# Reading a nanobody's interface with NapD

The target is NapD, a bacterial chaperone, and the binder is a nanobody of 125 residues.

Target sequence: MDISGLIIDTQEGAMDRVAAAVAALDGVEILRTVEPSRLLALVEADGIDPSMQLTEQIWAIPGVAAINLTCHYHDVEGDDDRRAGGAASLVDRIAPGRR

Starting nanobody: QVQLQESGGGLVQAGGSLRLSCAASGRTYSIFSSGWFRKAPGKEREFVAAINLIDGTIYYADSVKGRFAFSRDNAKNTVYLQMNSLKPEDTAVYYCVASDALYRDLSRSSRYDYWGQGTQVTVSS

Structure prediction before any mutation:
């Protein structure tokens, strides 16, 4: 499992269009919008390669001006059931009030 | 954190070639862009080349297009700059750069948070 926190900057006037396109991607959740042109999104994927593919899809959205990686969590191969606080802990650090 | 180490600089006659290498260590999976800048005495830092590591697009400064070739080896976390048909004007300290952010304009030095120590390239006439 791979989880990335992204700050997405949009071109002026593009935030609603970009937000709609980002929200349509399977595995991407908008955690917060910051006016006038910034989104905080969470990308969850089954590994680095599909996470990179989602990031590339975001980059391809018309009106995206920049992407900045704010945090990253990547599970190594192993027993995720015994690793309490992994993905959930990362989400709490990125968006403490999201739930 | 990312550490960058350049190598491959040196002295070469005009018309010659050099290949620069930049090895990255640390959190390399988080790098979205990488590139090369150069600094000659009495001049500002100059963009040379960069890569969007998300989609693989490579950009060159006009002064080096057709002479320099940017490449990468993901298995070694290394990028390369092949410099052909070198001119005395190419004499500079060359810096490898990287960022965990991606922008449309990769030619600005402010886009990059990680900088190597630099490697000297000297082209004699």
């Amino acid at each position: 499992m791979d989880i990335s926190g992204l700050i997405i900057d949009t071109q002026e006037g593009a935030m609603d269009r970009v937000a709609a396109a980002v929200a349509a991607l399977d595995g991407v959740e908008i955690l917060r919008t910051v006016e006038p042109s910034r989104l905080l999104a969470l990308v969850e994927a089954d590994g680095i390669d599909p996470s990179m593919q989602l990031t590339e899809q975001i980059w391809a959205i018309p009106g995206v001006a920049a992407i900045n990686l704010t945090c990253h969590y990547h599970d190594v191969e192993g027993d995720d059931d015994r690793r309490a606080g992994g993905a959930a802990s990362l989400v709490d650090r990125i968006a403490p009030g999201r739930r | 954190q990312v550490q960058l180490q350049e190598s491959g600089g040196g002295l070469v006659q005009a018309g010659g070639s050099l290949r620069l290498s930049c090895a990255a260590s640390g959190r390399t999976y988080s790098i979205f862009s990488s590139g090369w800048f150069r600094k000659a005495p009495g001049k500002e830092r100059e963009f040379v080349a960069a890569i969007n590591l998300i989609d693989g697009t490579i950009y060159y400064a006009d002064s080096v297009k057709g002479r320099f070739a940017f490449s990468r080896d993901n298995a070694k976390n290394t990028v390369y700059l092949q410099m052909n048909s070198l001119k005395p004007e190419d004499t500079a300290v060359y810096y490898c750069v990287a960022s965990d952010a991606l922008y449309r304009d990769l030619s600005r030095s402010s886009r990059y948070d990680y900088w190597g120590q630099g490697t000297q390239v000297t082209v004699s006439s």

The site spans helical target residues, including M52, T55, E56 and W59, and strand residues, including A66 through L69. Numbering runs sequentially along each chain, without an antibody numbering scheme. All structures and effects here are computed rather than measured, and real binding may differ.

Each candidate is made from the parent sequence, the best design so far. Changed positions always belong to the binder.

## 1. Positions 103 and 104

The changes are Y to L at position 103 and R to K at position 104, both in CDR3. Y103 rests on target A66, while R104 lies against target W59 and hydrogen-bonds to the backbone of W59 and V64. How does binding compare with the parent sequence?

Prediction: It is much weaker, and no reliable pose emerges. Lysine keeps the charge but lacks arginine's flat, branched end; still, either change could be responsible.

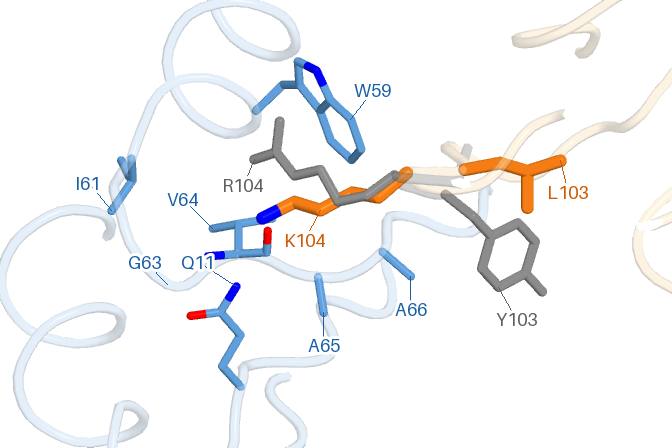
Y to L at 103 and R to K at 104, overlaid on the parent pose near target W59, V64 and A66, with old side chains gray, new ones orange and target residues blue. Throughout, dashed lines are the polar contacts of just the one model drawn; the text goes by what most predictions agree on, which may be fewer bonds.

## 2. Positions 52 and 104

Next come N to L at position 52, in CDR2, and R to S at position 104. N52 only grazes target W59, which R104 also touches. Is this an improvement?

Prediction: No, a large regression, without a dependable pose. Serine may be too short to replace arginine, though the two changes cannot be separated.

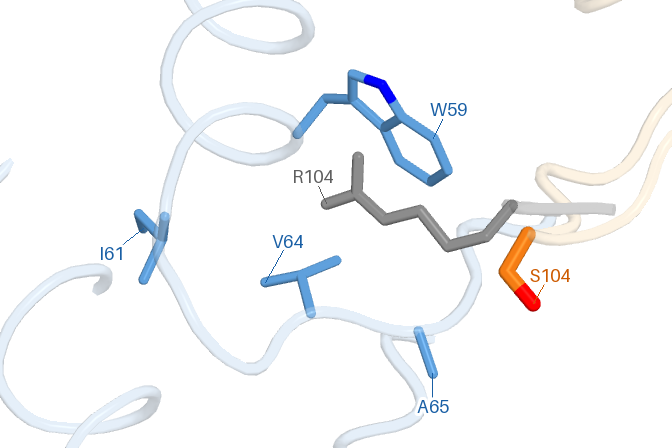
R to S at 104, overlaid on the parent pose beside target W59 and V64.

## 3. Positions 54 and 102

Consider I to T at position 54 with L to V at position 102. I54 sits against target M52, T55 and E56; L102 touches target W59 and makes a backbone hydrogen bond with I67. Would binding suffer?

Prediction: Yes, severely, and the placement becomes uncertain. Either added polarity at 54 or shorter reach at 102 might weaken the packing.

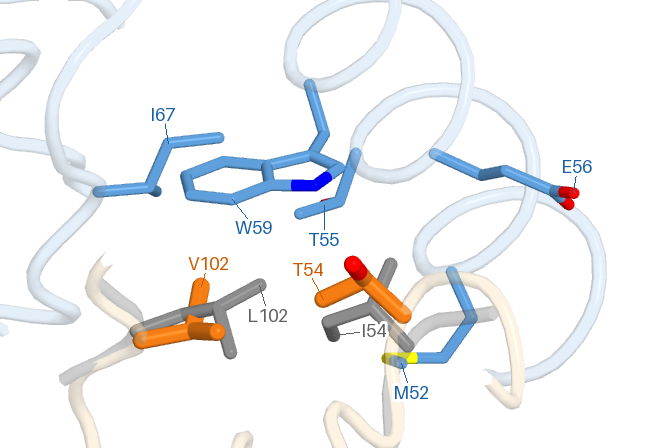
I to T at 54 and L to V at 102, near target T55, W59 and I67.

## 4. Positions 29 and 54

This candidate pairs Y to R at position 29, in CDR1, with I to M at position 54. Y29 leans on target H72, and I54 on the helix. Does it bind more tightly?

Prediction: No, far more weakly, with no trustworthy pose. Methionine may fit the helix poorly, but the new charge could also matter.

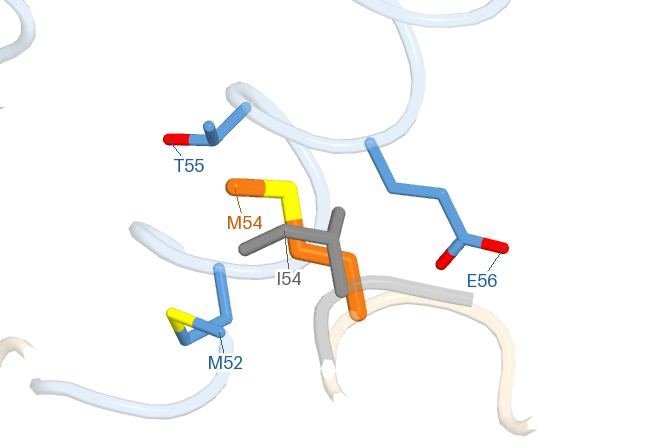
I to M at 54, beside target M52, T55 and E56.

## 5. Position 52

Take N to V at position 52, where asparagine brushes target W59. Would binding remain the same?

Prediction: No, it would fall sharply, leaving no clear pose. So faint a contact does not explain this; perhaps asparagine supports the loop's shape.

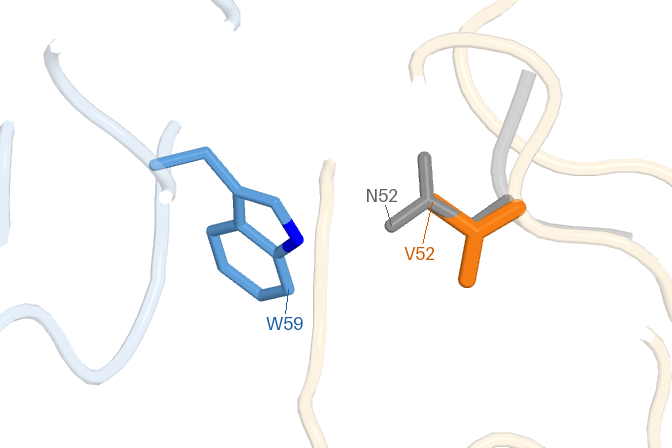
N to V at 52, near target W59.

## 6. Position 104

The change is R to P at position 104, whose arginine engages target W59 and V64. How does this candidate bind?

Prediction: Much more weakly than the parent sequence, and its pose is unresolved. Proline cannot donate hydrogen bonds and constrains the backbone, both plausible costs.

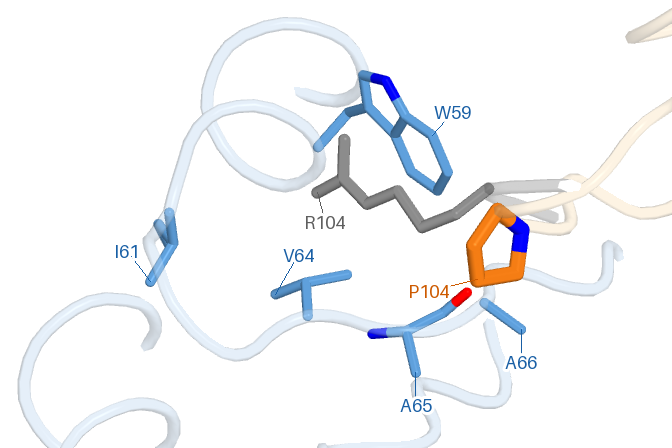
R to P at 104, overlaid on the parent pose near target W59 and V64.

## 7. Positions 53 and 104

Now combine L to I at position 53 with R to H at position 104. L53 skims target M52; R104 contacts target W59 and V64. Does binding improve?

Prediction: No, it is neither appreciably better nor worse, so the parent sequence stays. I53 still skims M52. H104 packs against target W59 and A65 and keeps the V64 backbone bond, though not the one to W59. A flat hydrogen-bond donor may be what this position needs.

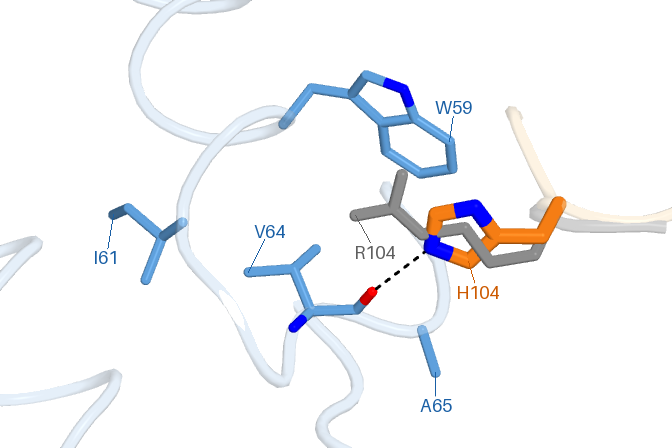
R to H at 104, among target W59, V64 and A65.

## 8. Position 32

Consider F to E at position 32, in CDR1. The phenylalanine nestles against target L6, I67 and L69. Would binding suffer?

Prediction: Yes, badly, and no convincing pose remains. Burying a charge against these hydrophobic residues is probably expensive.

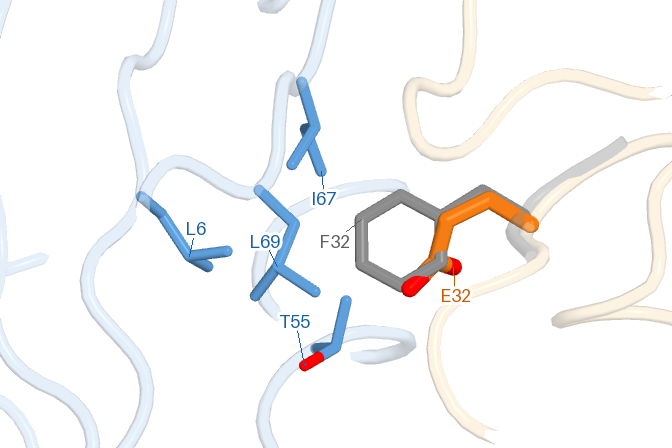
F to E at 32, overlaid on the parent pose near target L6, I67 and L69.

## 9. Position 103

Next is Y to E at position 103, where tyrosine covers target A66. Is binding tighter?

Prediction: No, it is weaker, and the pose is in doubt. Glutamate is likely a poorer partner for alanine's methyl group than an aromatic ring.

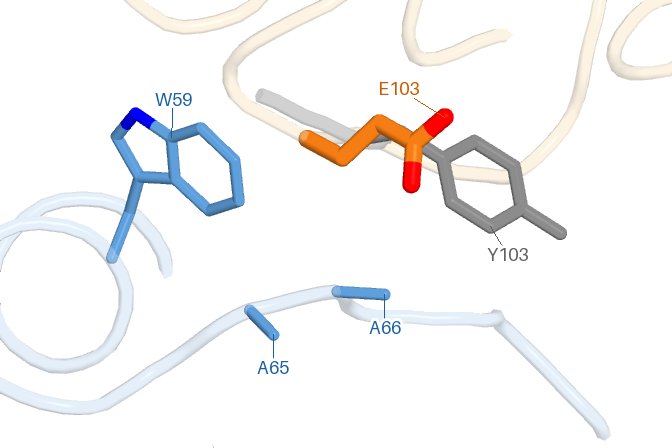
Y to E at 103, overlaid on the parent pose beside target A66.

## 10. Position 54

Take I to Y at position 54, which meets target M52, T55 and E56. Would binding stay the same?

Prediction: No, it would drop steeply, with no settled pose. The ring may be too bulky this close to the helix.

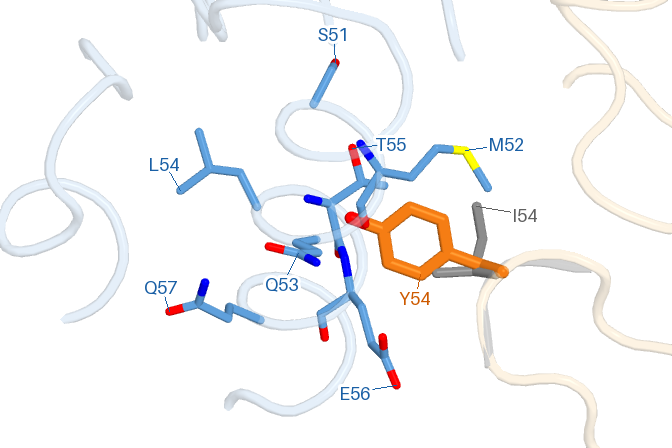
I to Y at 54, overlaid on the parent pose near target M52, T55 and E56.

## 11. Position 32

The change is F to M at position 32, which contacts target L6, I67 and L69. How does binding compare?

Prediction: It is about equal, and the parent sequence is retained. Binder M32 keeps I67 and L69 but misses L6, while binder I54 loses target M52. Hydrophobic character seems to matter more here than aromaticity.

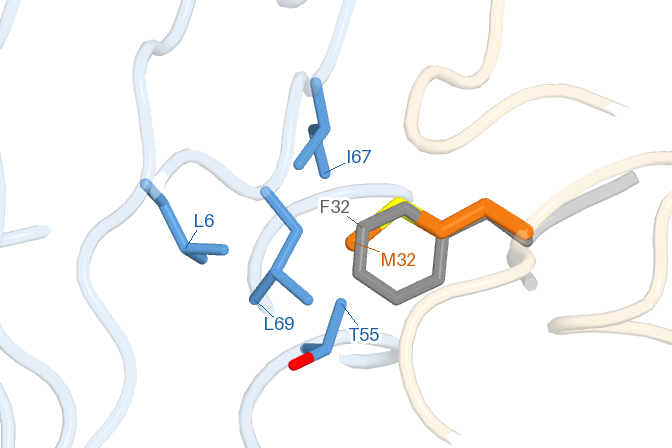
F to M at 32, near target L6, I67 and L69.

## 12. Position 104

Consider R to V at position 104, which contacts target W59 and the V64 backbone. Is this an improvement?

Prediction: No, a major setback, with no credible pose. Valine offers neither a flat face nor a side-chain donor, which may explain why histidine is tolerated and valine is not.

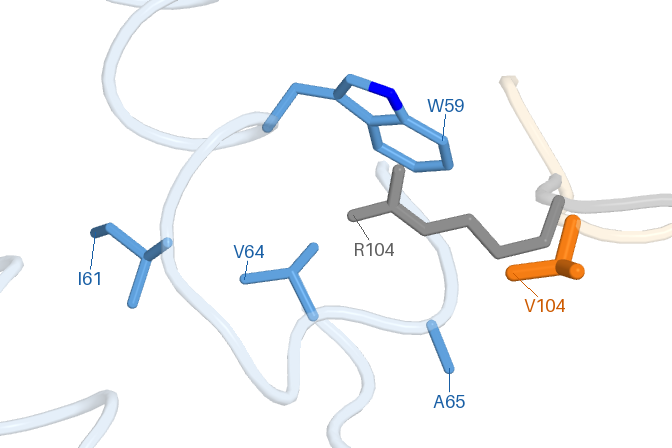
R to V at 104, near target W59 and V64.

## 13. Position 54

Now take I to V at position 54, against target M52, T55 and E56. Would binding suffer?

Prediction: No, it would improve, and this candidate becomes the parent sequence. V54 keeps T55 and E56 but releases M52. Binder Y29, S30 and F32 gain contacts with target I48, L69 and T55, respectively. A smaller, still nonpolar side chain may let CDR1 settle closer.

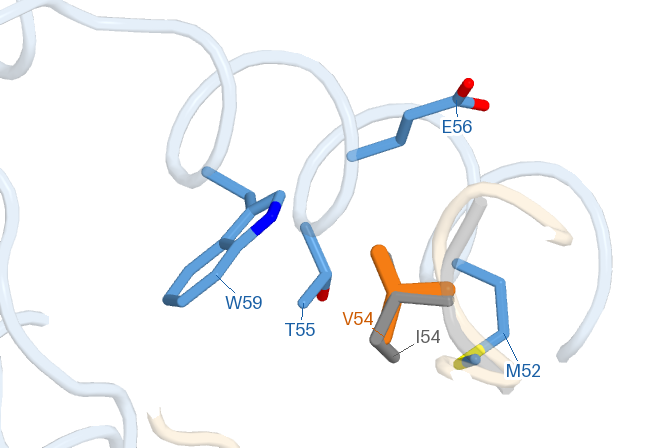
I to V at 54, beside target M52, T55 and E56.

## 14. Position 55

With V54 in place, the change is D to W at position 55. The aspartate lies against target E56. Does this candidate bind more tightly?

Prediction: No, much more weakly, and it cannot be placed with confidence. Although the change separates no longer two like charges, tryptophan may be too large for this spot.

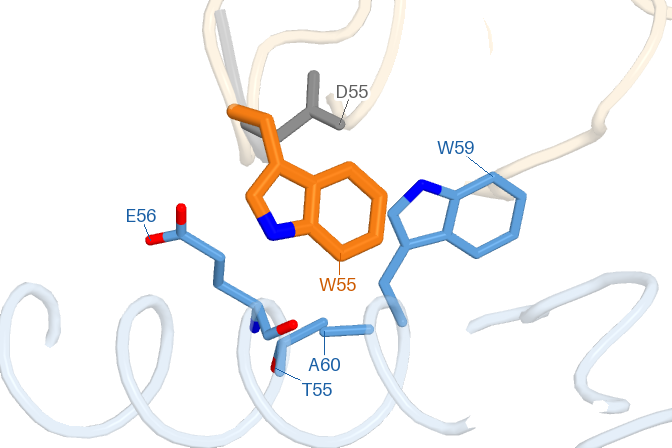
D to W at 55, overlaid on the parent pose near target E56 and W59.

## 15. Position 100

Next is D to N at position 100, in CDR3, whose backbone hydrogen-bonds to that of target L69. Would binding remain the same?

Prediction: Yes, essentially, and the change is not kept. N100 makes the same backbone bond, suggesting that the charge matters little.

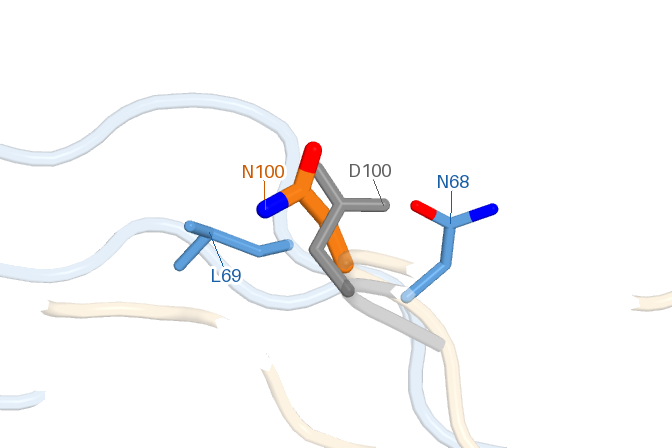
D to N at 100, beside target N68 and L69.

## 16. Position 29

Consider Y to L at position 29, which now touches target I48 and H72. How does this candidate bind?

Prediction: Much as the parent sequence does, so tyrosine stays. L29 keeps both contacts and adds target H74. The ring appears dispensable, and an extra contact need not bring a gain.

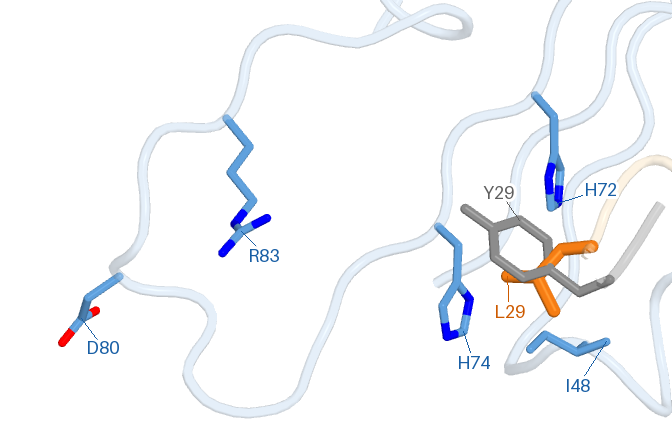
Y to L at 29, near target I48, H72 and H74.

## 17. Positions 29 and 100

The changes are Y to N at position 29 and D to Y at position 100. Y29 touches target I48 and H72; D100 bonds to the target L69 backbone. Is this an improvement?

Prediction: Yes, a large one, and both changes are kept. N29 retains only I48, while Y100 preserves the backbone bond and also packs against L69. Covering that leucine could help, but neither change is tested alone, so neither can take the credit.

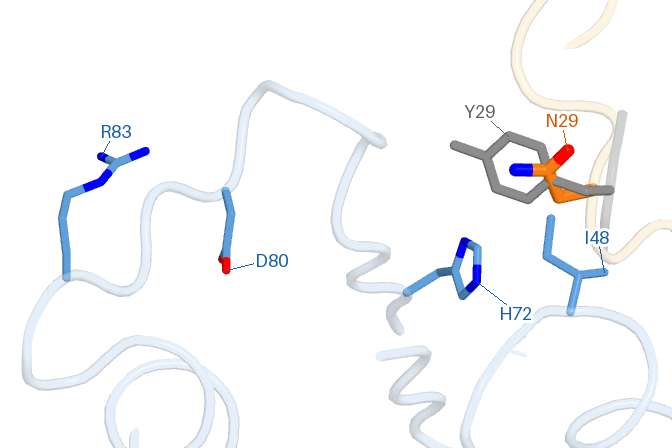
Y to N at 29, near target I48 and H72.

## What NapD asks of a binder

The best design carries N29, V54 and Y100. It is predicted to bind far better than the start, with moderate confidence in its interface.

Final nanobody: QVQLQESGGGLVQAGGSLRLSCAASGRTNSIFSSGWFRKAPGKEREFVAAINLVDGTIYYADSVKGRFAFSRDNAKNTVYLQMNSLKPEDTAVYYCVASYALYRDLSRSSRYDYWGQGTQVTVSS

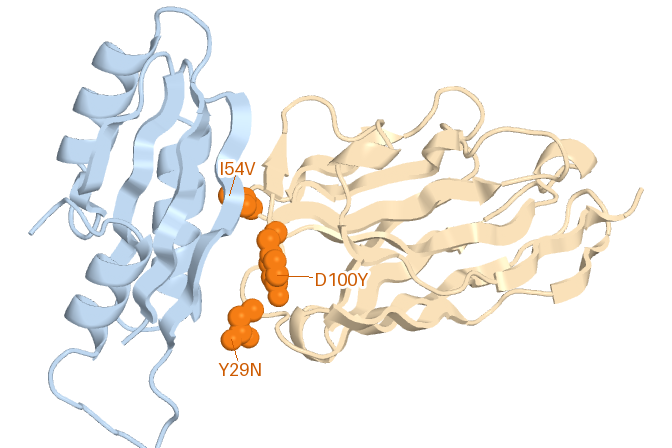
The final complex, with the target pale blue, the binder pale orange and side chains that differ from the start as orange spheres.

The predictions favor a CDR3 that runs along the target strand, with binder positions 100 and 102 making backbone bonds to target L69 and I67, and binder A101 and Y103 resting on target N68 and A66. Position 104 suits a flat donor, arginine or histidine, against target W59 and the V64 backbone.

They also favor a sizeable hydrophobic residue at 32, facing target I67 and L69, and compact valine at 54, against the helix. Position 29 accepts several side chains; asparagine there scores best in partnership with tyrosine at 100.

The modelled results argue against glutamate at 32 or 103, large rings at 54 or 55, proline or valine at 104, and valine in place of binder N52, however slight its contact looks.